# Mutating a minibinder against an HTH LytTR-type domain-containing protein

The target was an HTH LytTR-type domain-containing protein from Hymenobacter.

Target sequence: MRLAEVWLFEISGSYTQIYFDQHRPLIPRTLQHLEQRLDGRVFFRANRQQIINLNWVESIEPWFSNTLKIRLRGGPEVEVSRQQSGRFRELLSL

Starting binder sequence: QDYIEKIAKAKSGKELRELLEEAKKELSKENLFFALLKYAAEQESKGEEERKLGRFIAYAAFLVAFDDEEEDFESLEEEYDAFRQ

Co-folded model of the target and the binder:
Amino acid sequence: MRLAEVWLFEISGSYTQIYFDQHRPLIPRTLQHLEQRLDGRVFFRANRQQIINLNWVESIEPWFSNTLKIRLRGGPEVEVSRQQSGRFRELLSL
Amino acid sequence: QDYIEKIAKAKSGKELRELLEEAKKELSKENLFFALLKYAAEQESKGEEERKLGRFIAYAAFLVAFDDEEEDFESLEEEYDAFRQ
């Protein structure tokens, strides 16, 4: 099953917040737990606090210290950490 | 549809899992997933018990979507039992 309408997972205290439409439900599981189960061709761990849906990426630009700044459809911005930028570019064939 | 209400009223983790399996027979996994997530999101503006219930329901939605491992379902059942006591 593809989770096409979920566009962001983000740490919120001891929970993970799920972003889907205007809804923001919480689940009692870590990003690490989710990352191990989510389809890595669709969902990407951008940094320690966020997993993004690659199909929602609207724009990508270089940012400070060899990071990338991405914008998701609807306006949210996410920074791809230095550690993750190489994998991100490779996954998107950039 | 009444499946979401039945699932949300489950009195035990075993009942919760049984109702999820029943719902999967009648609804597509995608429809069930989003219905459960929408229900969970609606609970976040309510009291503490409703919010906690919603978070279990949201995790259940992901277990449905993942066709997940027995270990993850057992964990959900144990945690839900503790919540309902």
């Amino acid at each position: 099953m593809r989770l096409a309408e979920v566009w962001l997972f983000e740490i919120s205290g001891s929970y993970t917040q799920i972003y889907f439409d205007q809804h923001r439900p919480l689940i009692p599981r870590t990003l690490q737990h989710l990352e191990q189960r989510l389809d890595g061709r669709v969902f990407f761990r951008a940094n320690r606090q966020q997993i993004i849906n690659l199909n929602w990426v609207e724009s990508i630009e270089p940012w400070f210290s060899n990071t990338l700044k991405i914008r998701l459809r609807g306006g949210p911005e996410v920074e791809v950490s230095r550690q993750q930028s190489g994998r991100f570019r490779e996954l998107l064939s950039l | 549809q009444d499946y979401i209400e039945k699932i949300a009223k489950a009195k035990s983790g075993k009942e919760l899992r049984e109702l999820l399996e029943e719902a999967k027979k009648e609804l597509s996994k995608e429809n069930l997933f989003f219905a459960l997530l929408k229900y969970a999101a609606e609970q976040e503006s309510k009291g503490e018990e409703e919010r906690k219930l919603g978070r279990f329901i949201a995790y259940a939605a992901f277990l449905v979507a993942f066709d997940d491992e027995e270990e993850d379902f057992e964990s959900l059942e144990e945690e839900y039992d503790a919540f309902r006591q």

All structures and mutation effects described here came from computation, and none was measured in an experiment.

## The surface from target Tyr15 to Arg29

In the first step, Arg55Lys in binder helix 4 was predicted to diminish binding. Arg55 had rested against target Tyr15 and Leu26 and formed a hydrogen bond with Tyr15. Lysine kept the charge and the packing but lost that bond, so arginine's broad guanidinium group may have suited the site better. The starting sequence remained the working design.

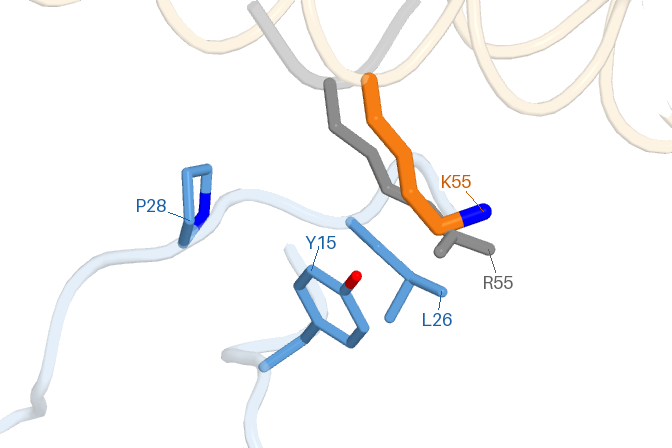
Arg55Lys beside target Tyr15, Leu26 and Pro28, with the old side chain in gray, the new one in orange and target residues in blue. Only one of the repeated predictions is pictured each time, with dashes for its possible hydrogen bonds; the description keeps to bonds found in a majority of the models.

Ala40Tyr, in helix 3, left predicted binding about the same and was not kept. Where alanine had only grazed target Pro25, tyrosine lay against Pro25 and Leu26 and hydrogen-bonded to the Leu26 backbone. However, the binder shifted, with its Glu30 and Phe33 leaving target Met1 while other contacts formed at Arg2 and Leu3. The rearrangement may have offset the local gain.

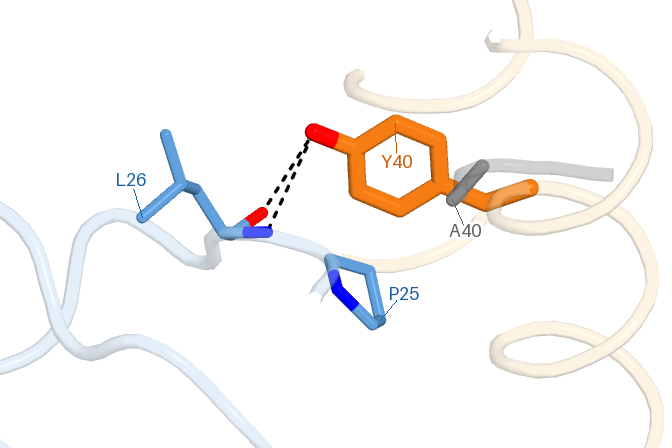
Ala40Tyr with target Pro25 and Leu26.

With Tyr59Leu in helix 4, the binder was predicted to bind better. Tyrosine had hydrogen-bonded to target Arg29 and His33. Leucine gave up those bonds and settled against Ile27, Pro28 and Arg29, which suggested that a close nonpolar fit was worth more here than the polar contacts. This became the working design.

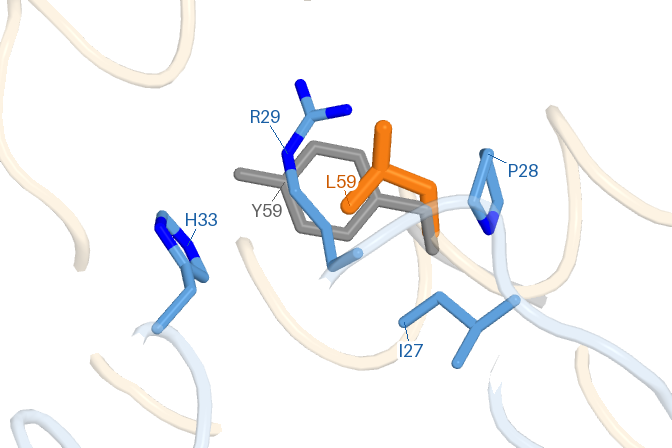
Tyr59Leu with target Ile27, Pro28, Arg29 and His33.

The next step, Phe33Trp/Glu79Arg, was predicted to diminish binding and was dropped. In helix 3, Phe33 had covered target Leu3 and Val6, whereas the larger tryptophan met Arg2 and Leu3. In helix 5, Glu79 had been in faint contact with target Arg29; its replacement reached Pro28, and Arg29 paired with binder Asp72. Either the lost Val6 contact or the added positive charge near Arg29 could have been responsible.

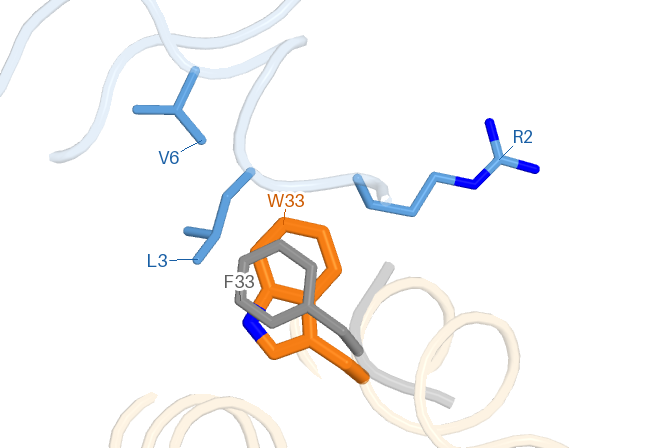
Phe33Trp with target Arg2, Leu3 and Val6.

Leu59Ala was predicted to bind worse than the working design, so leucine stayed. Of leucine's target partners, Ile27, Pro28 and Arg29, alanine reached only Pro28. A methyl group was apparently too small to cover this patch.

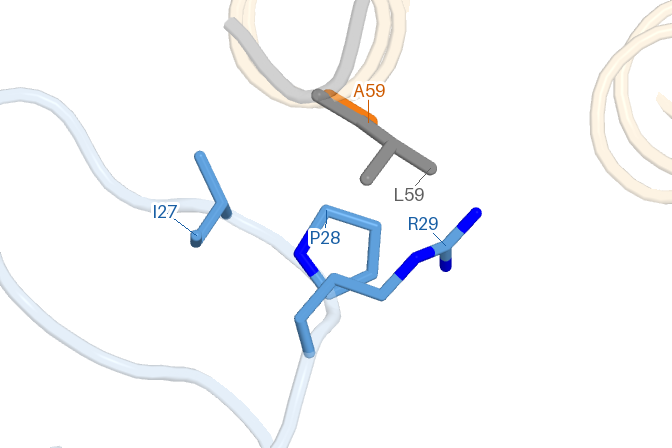
Leu59Ala with target Ile27, Pro28 and Arg29.

## The target's helices and N-terminus

Phe66Met, in helix 4, made no appreciable difference to predicted binding and was not adopted. Methionine lay against target Arg37 and Leu38 just as phenylalanine had, so a large nonpolar side chain seemed sufficient without an aromatic ring. Elsewhere, binder Phe62 gained contact with target Leu3, and binder Leu59 lost touch with Ile27.

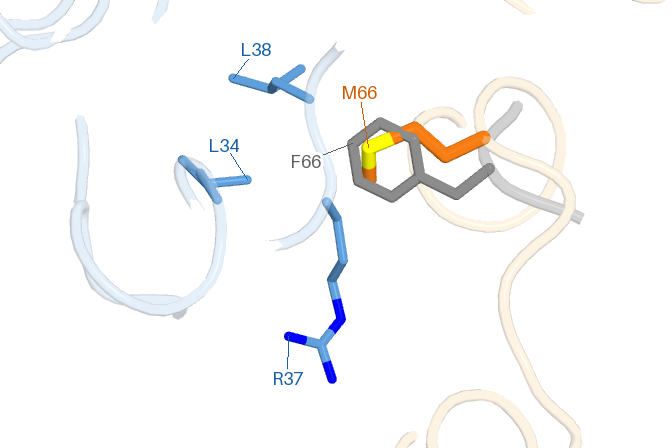
Phe66Met with target Leu34, Arg37 and Leu38.

Phe34Glu/Arg84Leu was predicted to boost binding, and both mutations entered the working design. Phe34, in helix 3, had touched target Leu3, Glu5, Val6 and Phe20. Glutamate kept Phe20 and formed a salt bridge with Arg2, despite sitting near the like charge of target Asp21. Binder Phe62 and Ala65 picked up Leu3, while Leu37 and Leu59 lost target Ile18 and Ile27, respectively. Position 84, in helix 5, had no stable target contact before or after. The salt bridge was a plausible explanation, but neither mutation was tested alone.

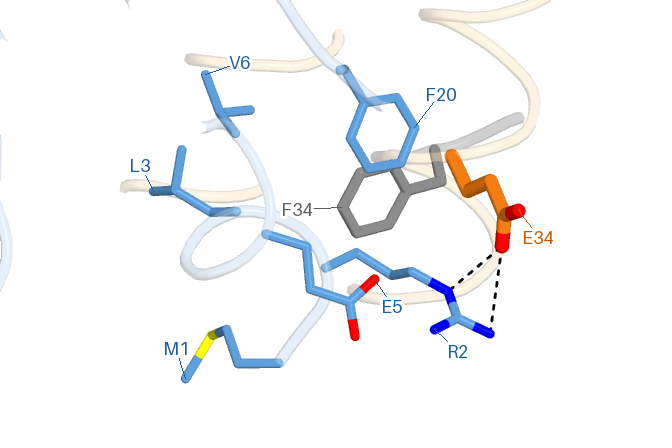
Phe34Glu with target Met1, Arg2, Leu3, Glu5, Val6 and Phe20.

## The central strands and flanking loops

Predicted binding was essentially unchanged by Leu59Ile, and leucine was retained. Isoleucine kept target Pro28 and Arg29 and recovered Ile27, while helix 3 added contacts with Met1, Ile18 and Phe20. These additions brought no evident advantage, and the two similarly sized aliphatic residues appeared interchangeable.

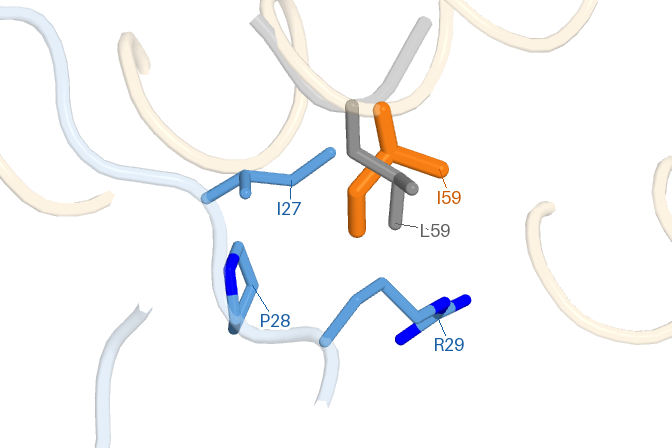
Leu59Ile with target Ile27, Pro28 and Arg29.

The helix 3 pair Ala40Val/Ala41Tyr was predicted to bind far worse and was discarded. Valine at 40 only brushed target Pro25, as alanine had. Ala41 had fitted against His23 and Pro25, but tyrosine touched only His23. Binder Glu44 also lost target Leu26, and binder Phe62 traded Ile27 for Val6. A bulky ring at 41 may have disturbed the seating of the helix, although the valine could have contributed.

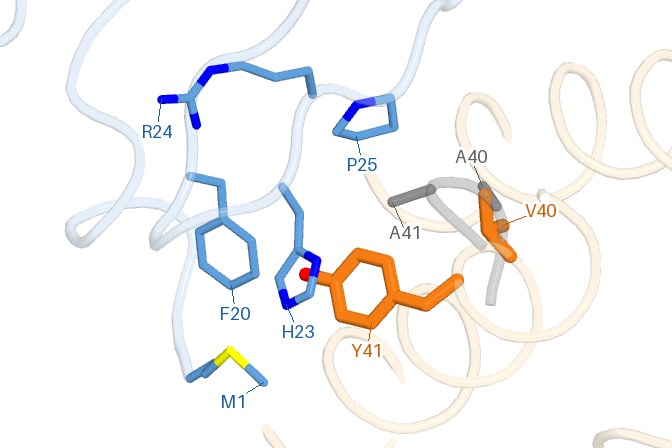
Ala41Tyr and Ala40Val with target Met1, Phe20, His23, Arg24 and Pro25.

Phe62Leu/Ser75Tyr was predicted to diminish binding and was not carried forward. From helix 4, Phe62 had spanned a hydrophobic patch formed by target Leu3, Phe9, Ile18 and Ile27; leucine reached only the isoleucines. In helix 5, tyrosine leaned on target Arg29, which serine had scarcely touched, and binder Glu79 lost the salt bridge it had been making to that arginine. This step alone could not separate the two effects.

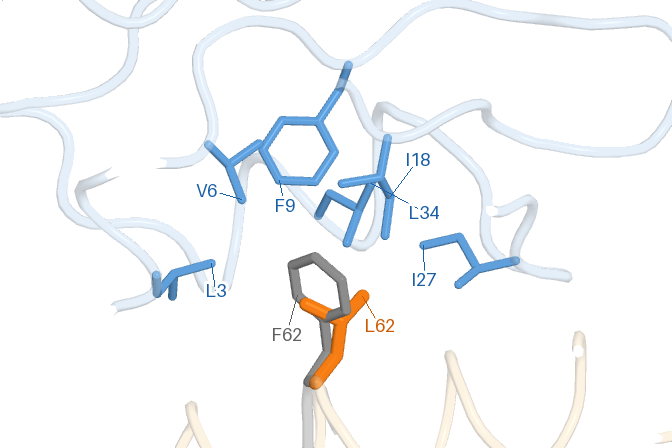
Phe62Leu with target Leu3, Val6, Phe9, Ile18, Ile27 and Leu34.

For Leu59Asn, the prediction was worse binding, and the working design stood. Asparagine kept leucine's contacts with target Pro28 and Arg29 and added a hydrogen bond to Arg29, but the salt bridge from binder Glu79 disappeared. As with the original tyrosine, hydrogen bonding from this position seemed a poor substitute for aliphatic packing.

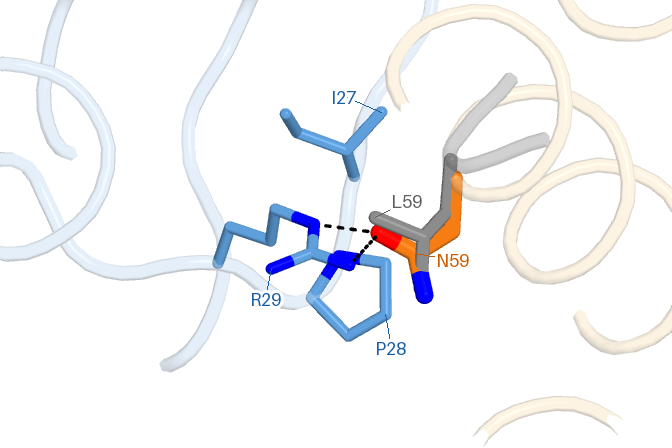
Leu59Asn with target Ile27, Pro28 and Arg29.

## Around target Leu3

Glu30Trp/Phe66Glu was predicted to diminish binding sharply and was set aside. Tryptophan at 30, in helix 3, kept the contact with target Arg2 and added Leu3. Phe66 had nestled among target Leu3, Leu34, Arg37 and Leu38, whereas glutamate made only glancing contact and no salt bridge to Arg37. Binder Ala65 also lost Leu3. A carboxylate among leucines was a likely liability, though removing the acid near Arg2 may also have mattered.

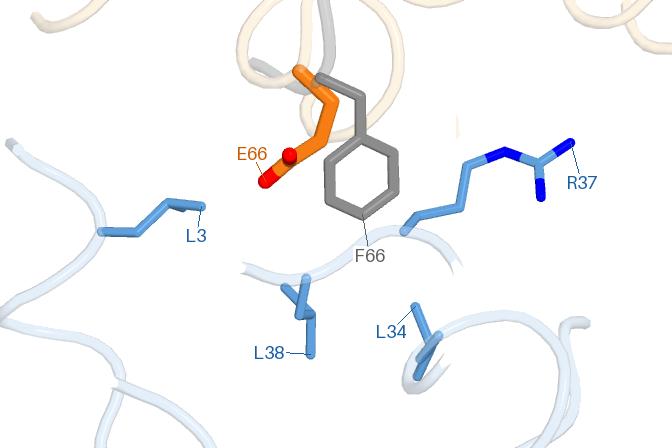
Phe66Glu with target Leu3, Leu34, Arg37 and Leu38.

## From target Tyr15 to Leu26

The Leu37Tyr variant was predicted to bind much worse, so it was dropped. Leu37, in helix 3, had rested on target Phe20. Tyrosine also reached Met1, Ile18, His23 and Pro25 and hydrogen-bonded to the backbone of Phe20 and His23, while target Val6 passed from binder Phe33 to Phe62. These richer contacts did not explain the outcome; crowding or the cost of burying a hydroxyl were possibilities.

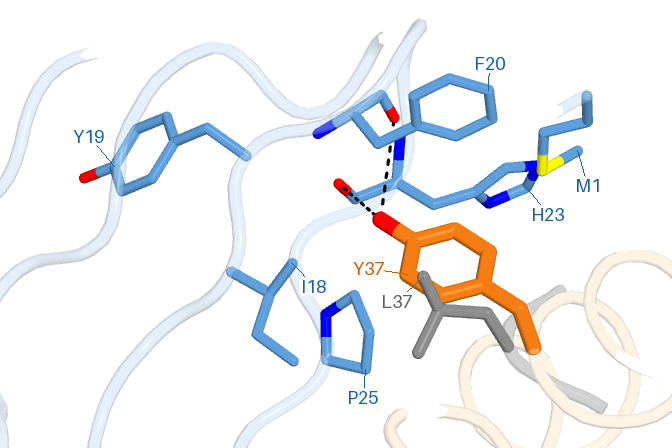
Leu37Tyr with target Met1, Ile18, Tyr19, Phe20, His23 and Pro25.

Arg55Phe was predicted to diminish binding greatly, and arginine stayed. Both residues lay against target Tyr15 and Leu26, and arginine had no hydrogen bond to lose in this working design. The losses appeared along helix 3, where binder Glu30, Phe33 and Ala41 parted from target Arg2, Val6 and Pro25, respectively. Together with the lysine result, this suggested that arginine's shape and polar tip helped position the binder.

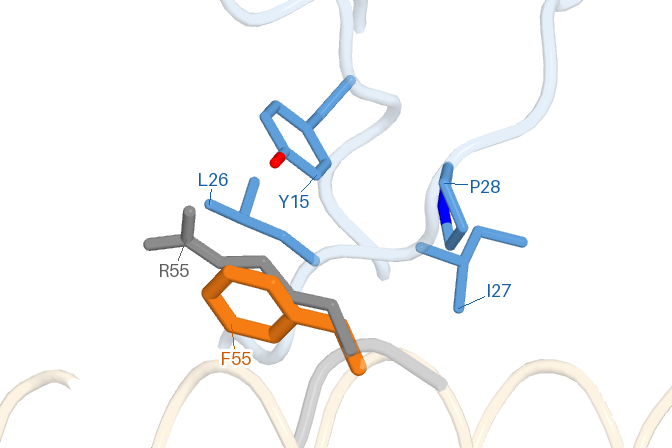
Arg55Phe with target Tyr15, Leu26, Ile27 and Pro28.

With Ala41Leu, the binder was predicted to bind far worse, and the mutation was not kept. Leucine touched target His23 and Pro25 as alanine had. Farther along the helix, however, binder Glu30 and Phe33 lost target Arg2, and Phe33 exchanged Leu3 for Met1. New helix 4 contacts with Ile27 and Pro28 did not compensate. This single mutation supported the inference that position 41 had little room for bulk.

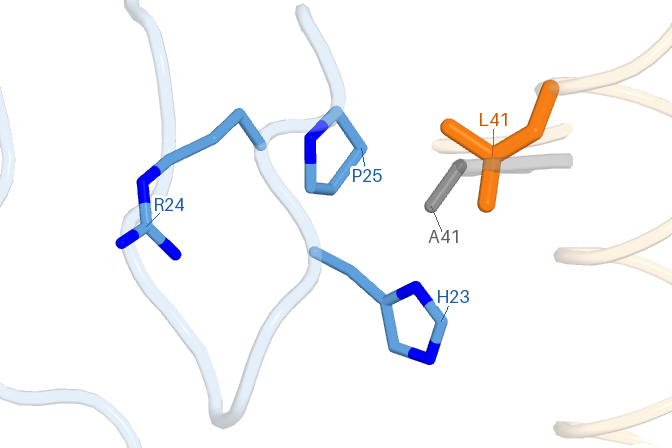
Ala41Leu with target His23, Arg24 and Pro25.

## The target's N-terminus and the patch around Ile27

Glu30Asp/Ser75Glu was predicted to boost binding and became the working design. Glu30 had simply rested against target Arg2, while the shorter aspartate also touched Met1 and hydrogen-bonded to the Arg2 backbone. Glu75 only skimmed target Arg29 and His33, though its negative charge may have complemented the arginine. Binder Arg55 also regained its hydrogen bond to target Tyr15. The gain could not be assigned to either mutation alone.

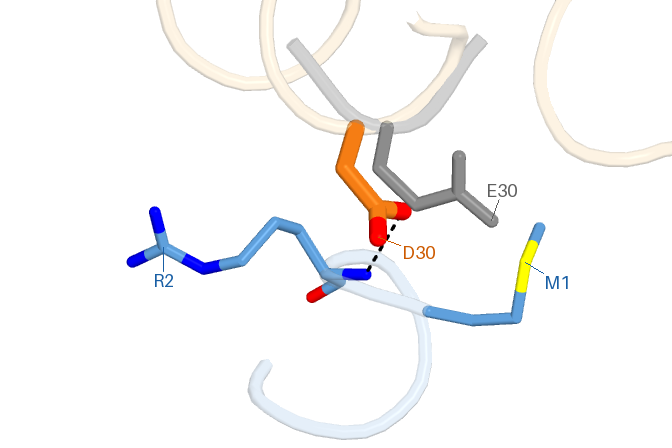
Glu30Asp with target Met1 and Arg2.

Glu44Phe/Phe62His was predicted to bind far worse and was discarded. Glu44, in helix 3, had lain against target Leu26, and Phe62 had covered Leu3, Phe9, Ile18 and Ile27. The variant could not be placed reliably on the target, so its contacts were unknown. A polar histidine might have suited that hydrophobic patch poorly, but the phenylalanine at 44 could also have been responsible.

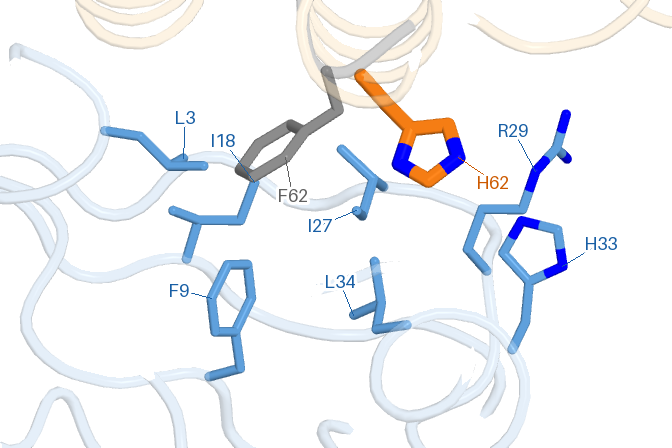
Phe62His with target Leu3, Phe9, Ile18, Ile27, Arg29, His33 and Leu34.

Leu59Arg/Glu79Gln was predicted to diminish binding, leaving the working design as it was. Arginine kept leucine's contacts with target Pro28 and Arg29 and added Ile27, but brought a positive charge close to Arg29. Neutral glutamine lost the Glu79 salt bridge to the same residue. Both mutations plausibly made the electrostatics there less favorable.

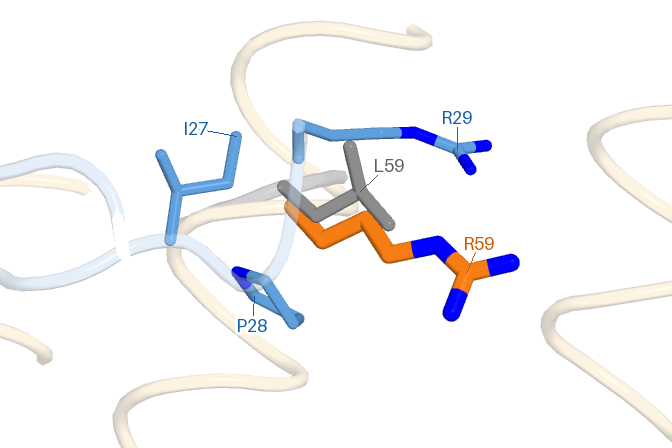
Leu59Arg with target Ile27, Pro28 and Arg29.

Phe62Leu on its own was predicted to bind about as well as the working design and was not adopted. Leucine again kept target Ile18 and Ile27 while giving up Leu3 and Phe9, so the ring's extra reach seemed dispensable. This pointed toward Ser75Tyr as the liability in the earlier pair, although the working design had changed in between.

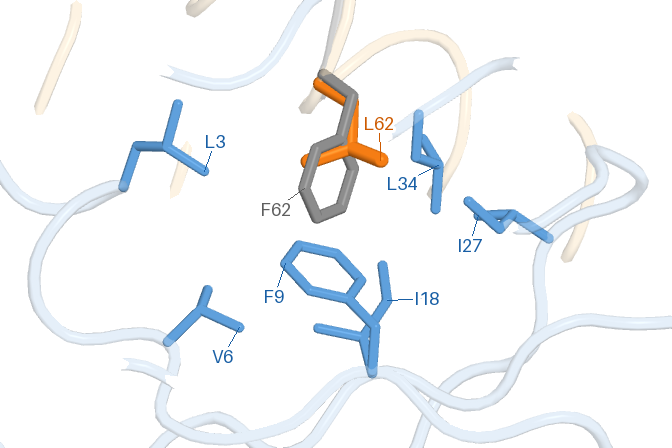
Phe62Leu with target Leu3, Val6, Phe9, Ile18, Ile27 and Leu34.

## The whole interface

The best design carried Glu30Asp/Phe34Glu/Tyr59Leu/Ser75Glu/Arg84Leu. It was predicted to bind far better than the starting design, and its interface was modelled with confidence.

Final binder sequence: QDYIEKIAKAKSGKELRELLEEAKKELSKDNLFEALLKYAAEQESKGEEERKLGRFIALAAFLVAFDDEEEDFEELEEEYDAFLQ

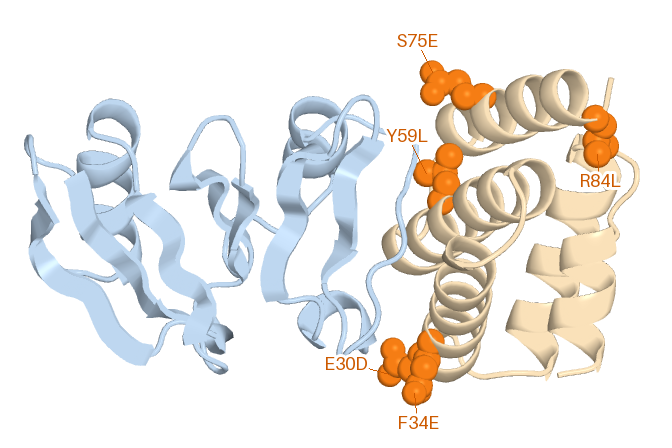
The final complex, with the target in pale blue, the binder in pale orange and side chains that differ from the start as orange spheres.

The predictions favored a nonpolar center on the binder. Phe33 and Leu37 covered the target surface around Leu3, Val6 and Phe20. Position 59 did best with leucine or isoleucine against target Pro28 and Arg29. Position 62 accepted phenylalanine or leucine over target Ile18 and Ile27, and position 66 accepted phenylalanine or methionine beside Arg37 and Leu38. Alanine was preferred at 41, facing target His23 and Pro25, and arginine at 55, facing Tyr15 and Leu26.

Around that center, the predictions favored acidic binder residues facing the target's arginines: Asp30 and Glu34 at Arg2, Glu79 and perhaps Glu75 at Arg29, and Asp72 at Arg37. Support for these came from paired mutations or modelled contacts, so their individual worth remained uncertain.

The predictions argued against bulk at binder position 41, tyrosine at 37, lysine or phenylalanine at 55, and very small or polar residues at 59. Less directly, they disfavored polar side chains at 62 and 66 and added positive charge near target Arg29. Extra contacts or hydrogen bonds were not enough on their own to improve predicted binding.